Designing a minibinder against a DUF6984 family protein

The target was a DUF6984 family protein from Sphingobacterium daejeonense.

Target sequence: MENRNLNIQEVLFVESLLKDTVEWKKYILQLRTAKIIDLNVKYCLRFLLQEYNYNDIETFGSNMLQKQVIDLDSVPVLISLDLDRNGNLYELDVWKSDFSDISINIFDTKVVVVNRH

Starting minibinder sequence: READTYFKLYSEEARIVRATTESGPVDPANIRQNGYRVVARAPADQRLTVEYRIGDGPLDVIEVLVN

The two are predicted to dock like this:
């Protein structure tokens, strides 16, 4: 597994989610200097933040926001932006609610309508 | 009416023991889990209390609002 840079579509997508958060300036800075730990899972991004200086960060801490988009088969796809236990960007987690494969291109769609916790 | 709610447990090893709302127990068939991701169907606008256990650890609880 190799760390990589985010591409422009990934940056634009995550920034569109962050704009609605209270600490968006903090998270945008983290996002723009982060690498991605490749988990080999489509649409999911695990962030490796520059300020951590490679120290091990706690795993999932909390869900900061959750949004929803409807796939072509009318099944909801959940889009979760999560923080680690220090309150810093941890993971973009994208999953279909019936656990099947996602058909739409998440990074090319407008993010939808409902915050869920 | 009923609605789906979506949440995550703190470990892929978490096993749901029971789930309840103000209207009573939630049928296990209405709760689906894949790893730490959970989909639960329960009465809308109620608090869903989910009791779970990680391995042989103590019983723990998460609460979510069903909307």
């Amino acid at each position: 597994m190799e760390n990589r840079n985010l591409n422009i579509q990934e940056v634009l997508f995550v920034e569109s989610l962050l704009k609605d958060t209270v600490e968006w300036k903090k998270y945008i800075l983290q996002l723009r200097t982060a690498k991605i730990i490749d988990l080999n899972v489509k649409y999911c991004l695990r962030f490796l933040l520059q300020e951590y200086n490679y120290n091990d960060i706690e795993t999932f801490g909390s869900n900061m926001l959750q949004k929803q988009v409807i796939d072509l088969d009318s099944v909801p796809v959940l889009i979760s932006l999560d923080l680690d236990r220090n309150g810093n960007l941890y993971e973009l987690d994208v999953w279909k609610s019936d656990f099947s494969d996602i058909s739409i291109n998440i990074f090319d769609t407008k993010v939808v309508v409902v915050n869920r916790h | 009416r009923e609605a789906d709610t979506y949440f995550k447990l703190y470990s892929e090893e978490a096993r749901i023991v029971r789930a309840t709302t103000e209207s009573g127990p939630v049928d296990p068939a209405n709760i689906r889990q894949n790893g730490y991701r959970v989909v639960a169907r329960a009465p809308a606008d109620q608090r869903l209390t989910v009791e779970y256990r990680i391995g042989d650890g103590p019983l723990d609880v998460i609460e979510v609002l069903v909307n």

Nothing here was measured in the laboratory; every structure and every effect on binding was predicted by computation.

We begin with Tyr6Ala. In the binder's first strand, Tyr6 lay against the target's Leu78, Trp95 and Ser97, with a backbone hydrogen bond to Gln66. The edit was predicted to be harmful, and the starting design was retained. With alanine, the binder could not be placed reliably, probably because a methyl group covers little of the surface that the ring had occupied.

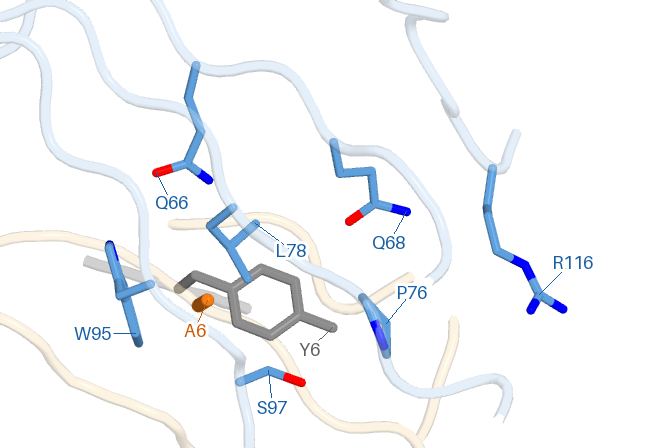
Tyr6Ala, with the old side chain in gray, the new one in orange, and target residues including Gln66, Leu78, Trp95 and Ser97 in blue. Here and below, any dashes link polar atoms that lie close in one sampled model; the text follows the consensus of the predictions, so the two can differ.

Asn34Met changed a residue in the binder's third strand that rested on the target's Phe99. Computed binding stayed about level, and the edit was not kept. Methionine also met Phe99, while the binder's Val39 lost touch with that ring. Elsewhere, binder Lys8 and Tyr10 gained contact with target Asp82 and Gly61, respectively, so gains and losses may have cancelled.

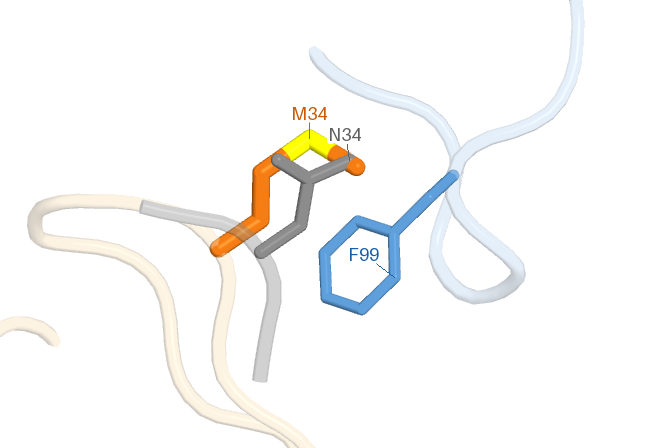
Asn34Met beside the target's Phe99.

Back in the first strand, Phe7Lys replaced a ring that only grazed the target's Trp95. This design was less likely to bind, by the model, and was dropped. It had no dependable bound arrangement. So marginal a contact does not explain the loss, though the phenylalanine may have supported the binder's own fold.

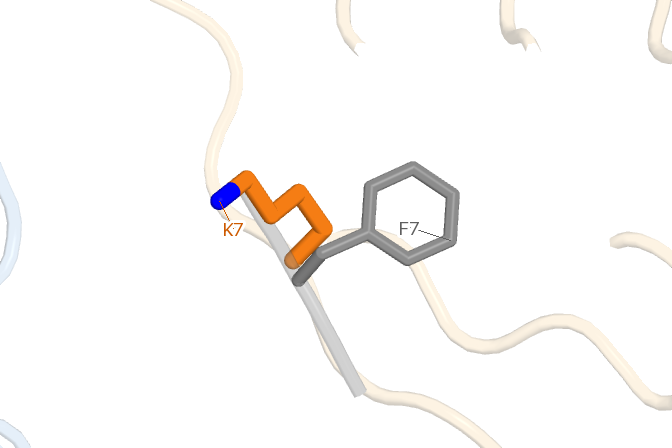
Phe7Lys, with no target residue near enough to be drawn.

Next door, Lys8Asn replaced a lysine that formed salt bridges with the target's Asp82 and Asp93. The edit was computed to be unfavorable, so lysine stayed. Again no convincing complex emerged. A short, neutral amide was probably less able to engage both aspartates.

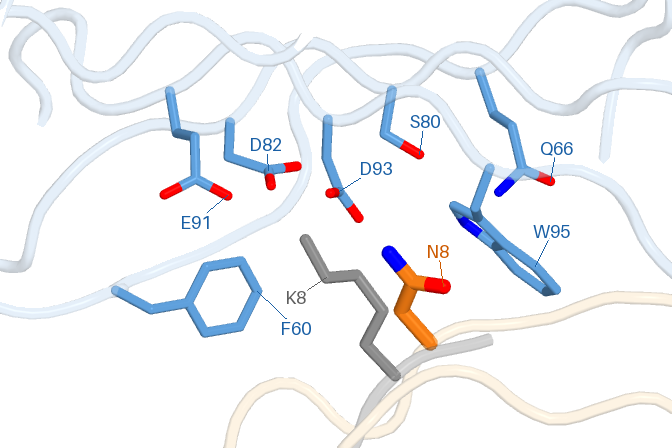
Lys8Asn among target residues including Ser80, Asp82 and Asp93.

Tyr36Arg altered a binder loop, where tyrosine made only glancing contact with the target's Glu91 and Asp93. It was predicted to improve binding, and this became the best design so far. Arginine formed a salt bridge with target Glu91 and leaned on Phe60, while binder Lys8 gained a hydrogen bond to target Ser80. A long, positively charged side chain appeared to suit this acidic patch.

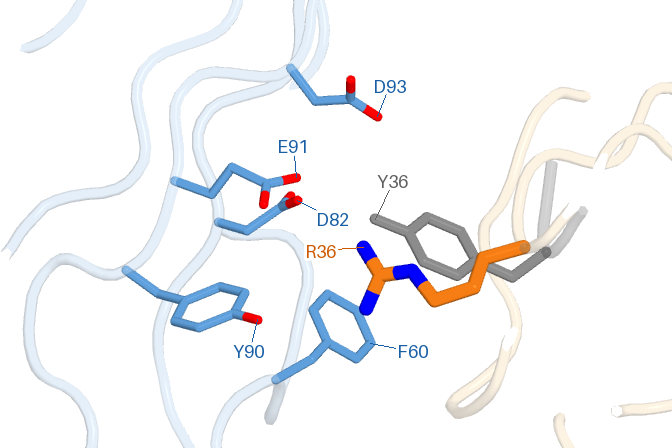
Tyr36Arg with the target's Phe60, Asp82, Tyr90, Glu91 and Asp93.

With Arg36 in place, Lys8His exchanged the lysine that now reached the target's Ser80, Asp82 and Asp93. Computed binding went up, and the edit was carried forward. Histidine hydrogen-bonded to both aspartates and nestled against Asp93. Binder Arg36 added a salt bridge to target Asp82, although binder Arg32 lost a hydrogen bond to the backbone of target Asp98. The compact ring may have satisfied the aspartates while letting the arginine share the patch.

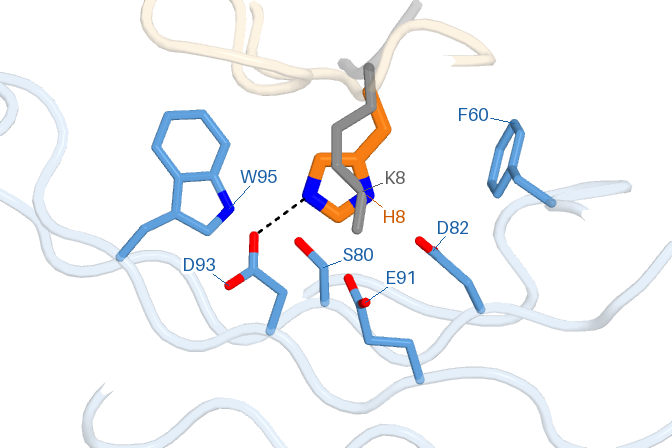
Lys8His facing target residues including Ser80, Asp82, Glu91 and Asp93.

The next design tried Asn34Lys, where the binder's asparagine sat against the target's Phe99. It was predicted to be harmless but offered no gain, so asparagine remained. Lysine touched the same ring, as methionine had, suggesting that this contact was undemanding about side-chain chemistry.

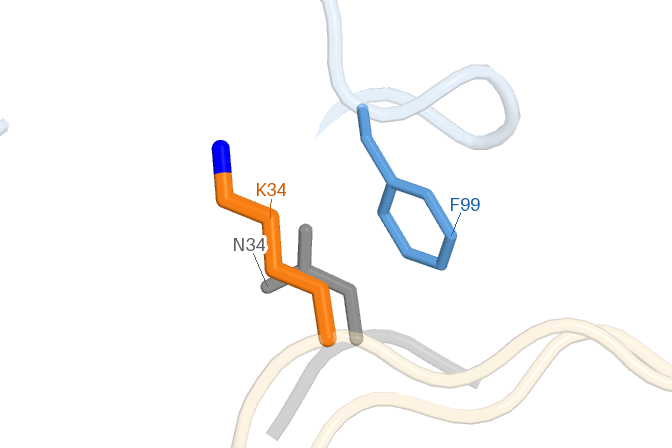
Asn34Lys next to the target's Phe99.

Arg37Ile, in the binder's fourth strand, replaced an arginine that paired with the target's Asp93 and lay against Trp95. Computed binding went down sharply, and the edit was discarded. The model could no longer settle on a complex. Arginine offers both a charge for a carboxylate and a long surface for an aromatic ring, and short, branched isoleucine probably replaced neither well.

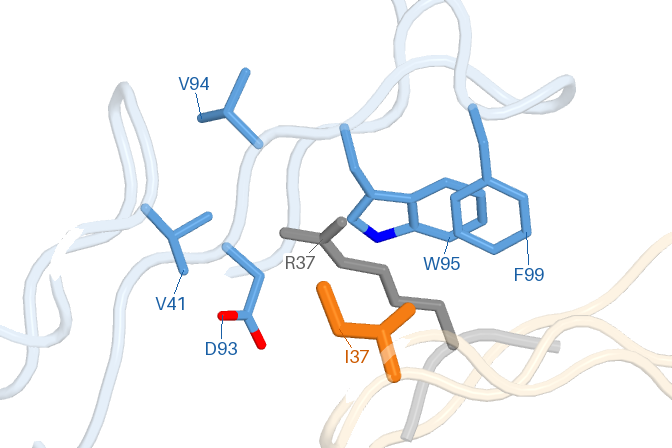
Arg37Ile with the target's Val41, Asp93, Val94, Trp95 and Phe99.

His8Asn swapped out the histidine that hydrogen-bonded to the target's Asp82 and Asp93. This was predicted to impair binding, and histidine was kept. Asparagine bonded to target Asp93 and Trp95 but not Asp82. Binder Tyr6 also lost its backbone bond to target Gln66, and binder Arg36 came away from target Phe60. Reaching both aspartates may have helped to seat the surrounding interface.

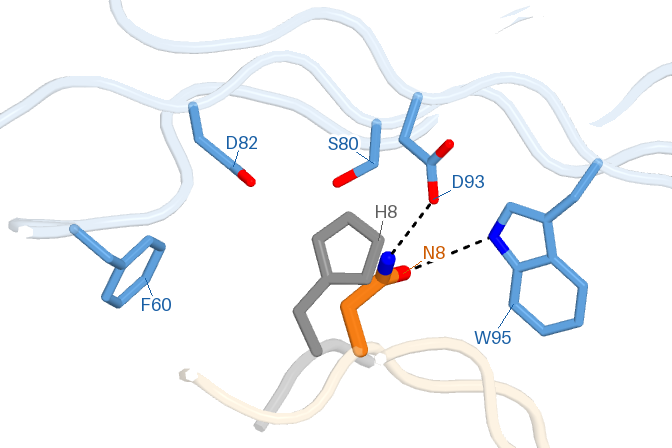
His8Asn near the target's Phe60, Ser80, Asp82, Asp93 and Trp95.

Then came Arg36Trp. The binder's arginine formed salt bridges with the target's Asp82 and Glu91 and touched Phe60, while lying near the target's positively charged Arg46. The edit was computed to be strongly unfavorable and was not adopted. Tryptophan contacted target Phe60 and Glu91 and hydrogen-bonded to Asp93, but these contacts were apparently a poor exchange for the paired charges.

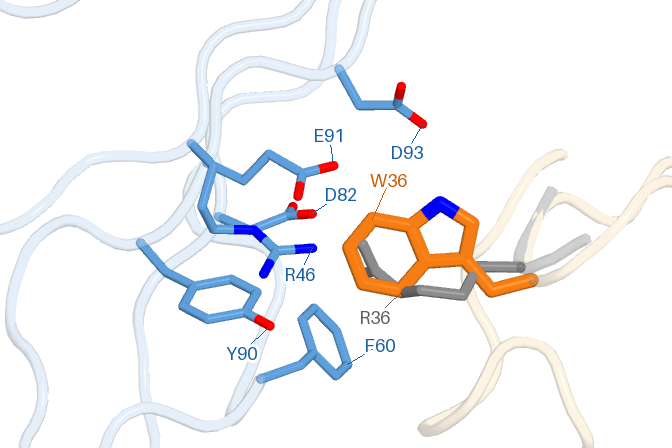
Arg36Trp amid target residues including Arg46, Phe60, Asp82, Glu91 and Asp93.

Phe7Arg changed the first-strand phenylalanine that brushed the target's Trp95. The design was far less likely to bind, by the model, and was set aside. Arginine brushed Trp95 just as lightly, so the contacts gave no explanation. As with lysine, a charge here may have disturbed the binder itself.

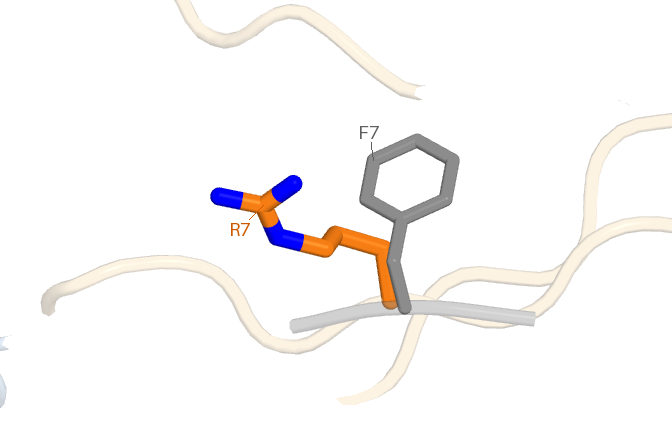
Phe7Arg, with no target residue within drawing range.

Tyr6His put a different ring where the binder's tyrosine covered the target's Leu78, Trp95 and Ser97 and made a backbone bond to Gln66. Computed binding went down, so tyrosine stayed. Histidine preserved those contacts except the one with Ser97, whose backbone now accepted a hydrogen bond from binder Arg32. Together with the alanine result, this suggested that the surface favored a large, fairly hydrophobic ring.

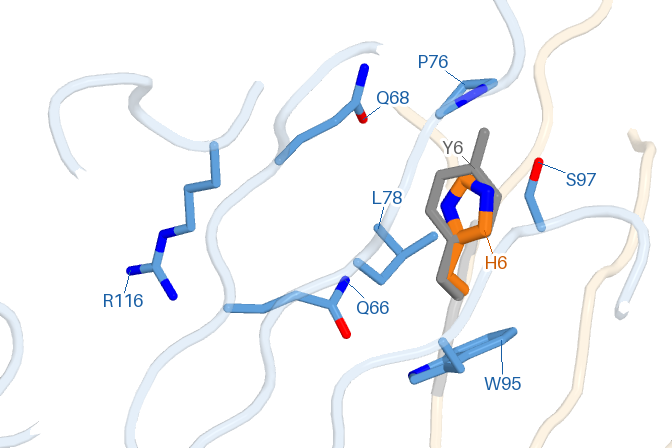
Tyr6His against target residues including Gln66, Leu78, Trp95 and Ser97.

At the binder's C-terminus, Asn67Ser changed a residue that had initially hydrogen-bonded to the target's Arg116 but by now had no lasting partner. The edit was computed to be neutral and was not carried forward. Serine only skimmed the target's His117, consistent with a chain end that contributed little.

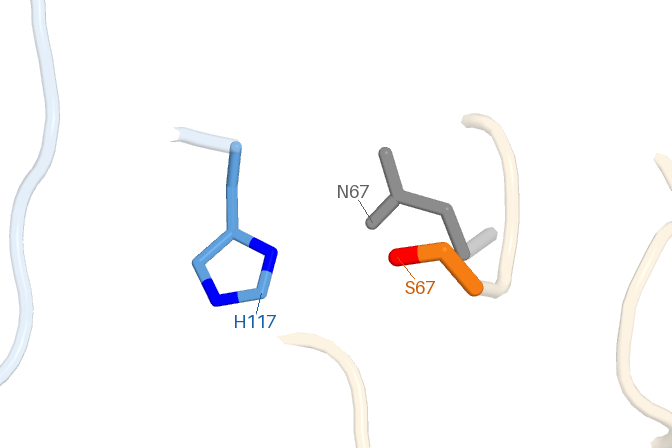
Asn67Ser beside the target's His117.

Phe7Tyr added a hydroxyl to the binder ring that lay just within reach of the target's Trp95. It was predicted to be harmful, and phenylalanine remained. Tyrosine made no persistent contact with the target, and binder Arg36 was no longer close to target Arg46. Neither change clearly accounts for the result, but every replacement tried here was more polar than phenylalanine.

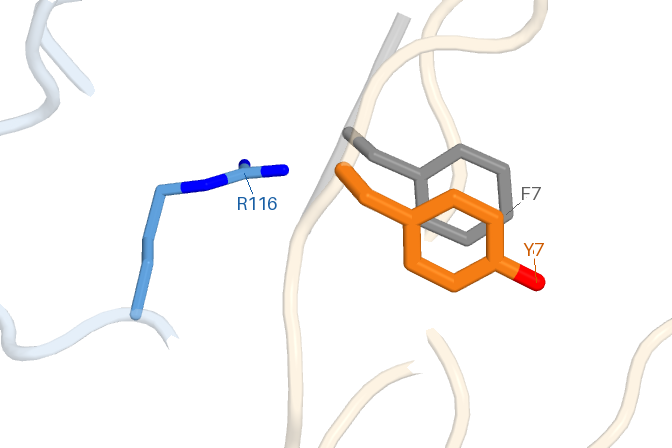
Phe7Tyr with the target's Arg116.

Tyr10Glu placed an acid in a binder loop, where tyrosine rested on the target's Phe60. The edit was predicted to be helpful, and it joined His8 and Arg36 in the best design so far. Glutamate still rested on Phe60 and formed no new salt bridge, so direct contacts left the gain unexplained. A longer-range attraction to the target's nearby Arg85 is one possibility.

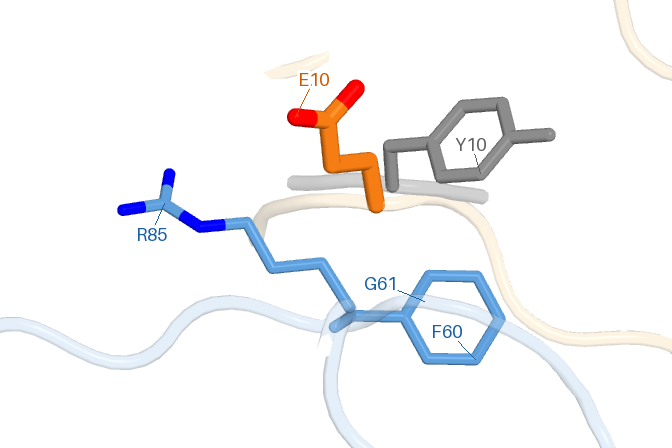
Tyr10Glu near the target's Phe60, Gly61 and Arg85.

On that background, Arg36Asn shortened the binder side chain that paired with the target's Asp82 and Glu91, close to Arg46. It was predicted to impair binding and was dropped. Asparagine found no stable partner on the target, presumably lacking both the reach and the charge.

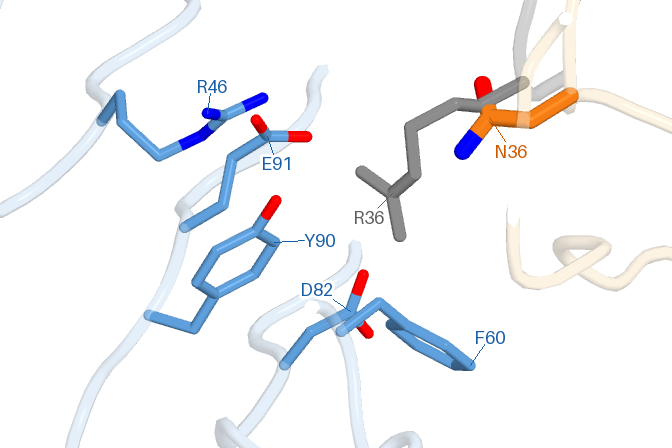
Arg36Asn with the target's Arg46, Phe60, Asp82, Tyr90 and Glu91.

Arg36Phe put a nonpolar ring in place of the same arginine and its salt bridges to target Asp82 and Glu91. This design was less likely to bind, by the model, so arginine stayed. Phenylalanine lay against target Asp93, and binder His8 gained a hydrogen bond to target Trp95. Those contacts seemingly could not make up for the missing charge.

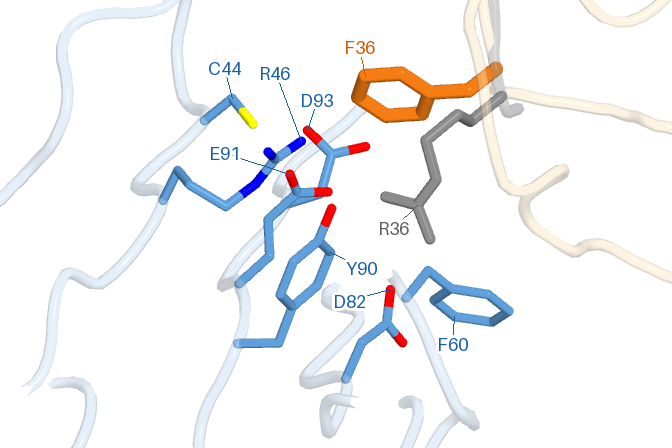
Arg36Phe among target residues including Phe60, Asp82, Glu91 and Asp93.

Arg36His offered a polar ring instead, again where arginine had reached the target's Asp82 and Glu91. The edit was computed to be unfavorable and was not kept. Histidine hydrogen-bonded to target Asp93, and binder His8 picked up contact with target Phe60. Being shorter and mostly uncharged, histidine probably could not engage the acidic patch as arginine had.

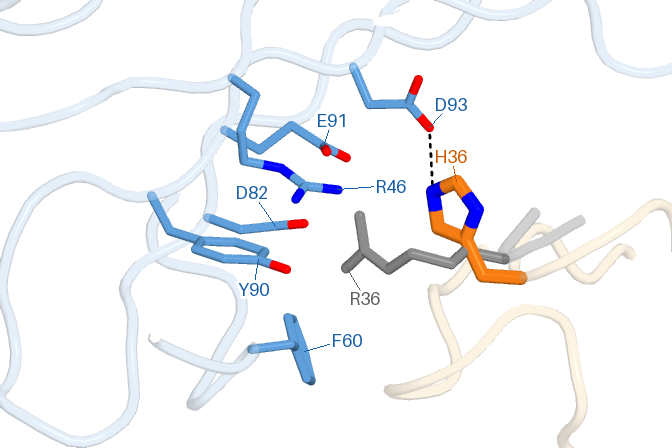
Arg36His facing target residues including Arg46, Asp82, Glu91 and Asp93.

His8Phe exchanged one ring for another where the binder hydrogen-bonded to the target's Asp82 and Asp93. Computed binding went down steeply, and histidine was retained. Phenylalanine touched target Ser80 instead, and binder Tyr6 lost its backbone bond to target Gln66. The value of histidine therefore seemed to lie in its hydrogen-bonding nitrogens more than in its aromatic shape.

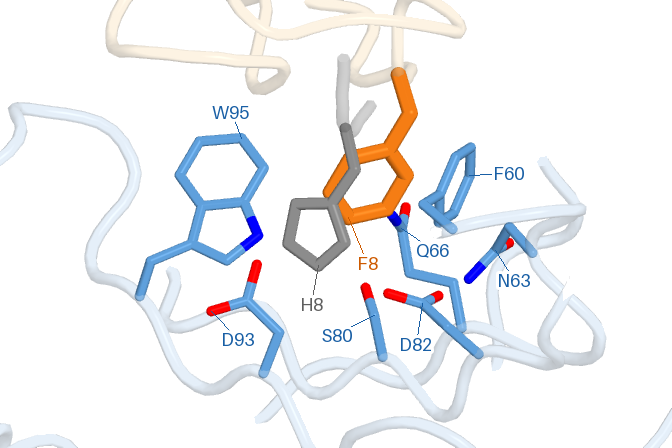
His8Phe with target residues including Gln66, Ser80, Asp82 and Asp93.

The best design overall carried Lys8His/Tyr10Glu/Tyr36Arg. By the model, it was far more likely to bind than the starting design, and its interface was predicted with confidence.

Final minibinder sequence: READTYFHLESEEARIVRATTESGPVDPANIRQNGRRVVARAPADQRLTVEYRIGDGPLDVIEVLVN

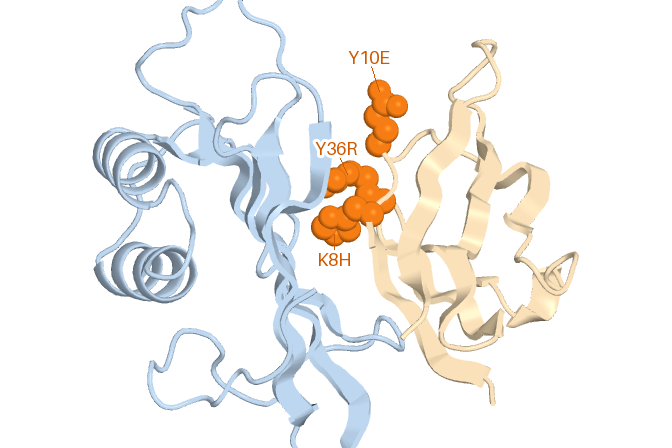
The whole final complex, with the target in pale blue, the binder in pale orange and the side chains of Lys8His/Tyr10Glu/Tyr36Arg as orange spheres.

So what does this target want from a binder? The predictions favor positive charges and hydrogen-bond donors facing its acidic patch of Asp82, Glu91 and Asp93. On the binder, that means arginine at position 36 for target Asp82 and Glu91, arginine at 37 for target Asp93 and Trp95, and histidine at 8 to span both aspartates. Histidine was preferred over lysine there, although they were compared only with Arg36 present.

The predictions also favor a large aromatic ring at binder position 6, where tyrosine covered target Leu78, Trp95 and Ser97. Phenylalanine at 7 and glutamate at 10 were preferred for reasons the contacts did not reveal. Binder Arg32, Asn34 and Val39 gathered around target Phe99, with Val39 also meeting Trp95 and Ser97. Of these, only Asn34 was varied, and like Asn67 it tolerated change without benefit.

The edits to avoid, by the model, are those that shrink binder position 6, make position 7 more polar, put a short amide or a nonpolar ring at 8, or trade the arginine at 36 or 37 for a neutral side chain.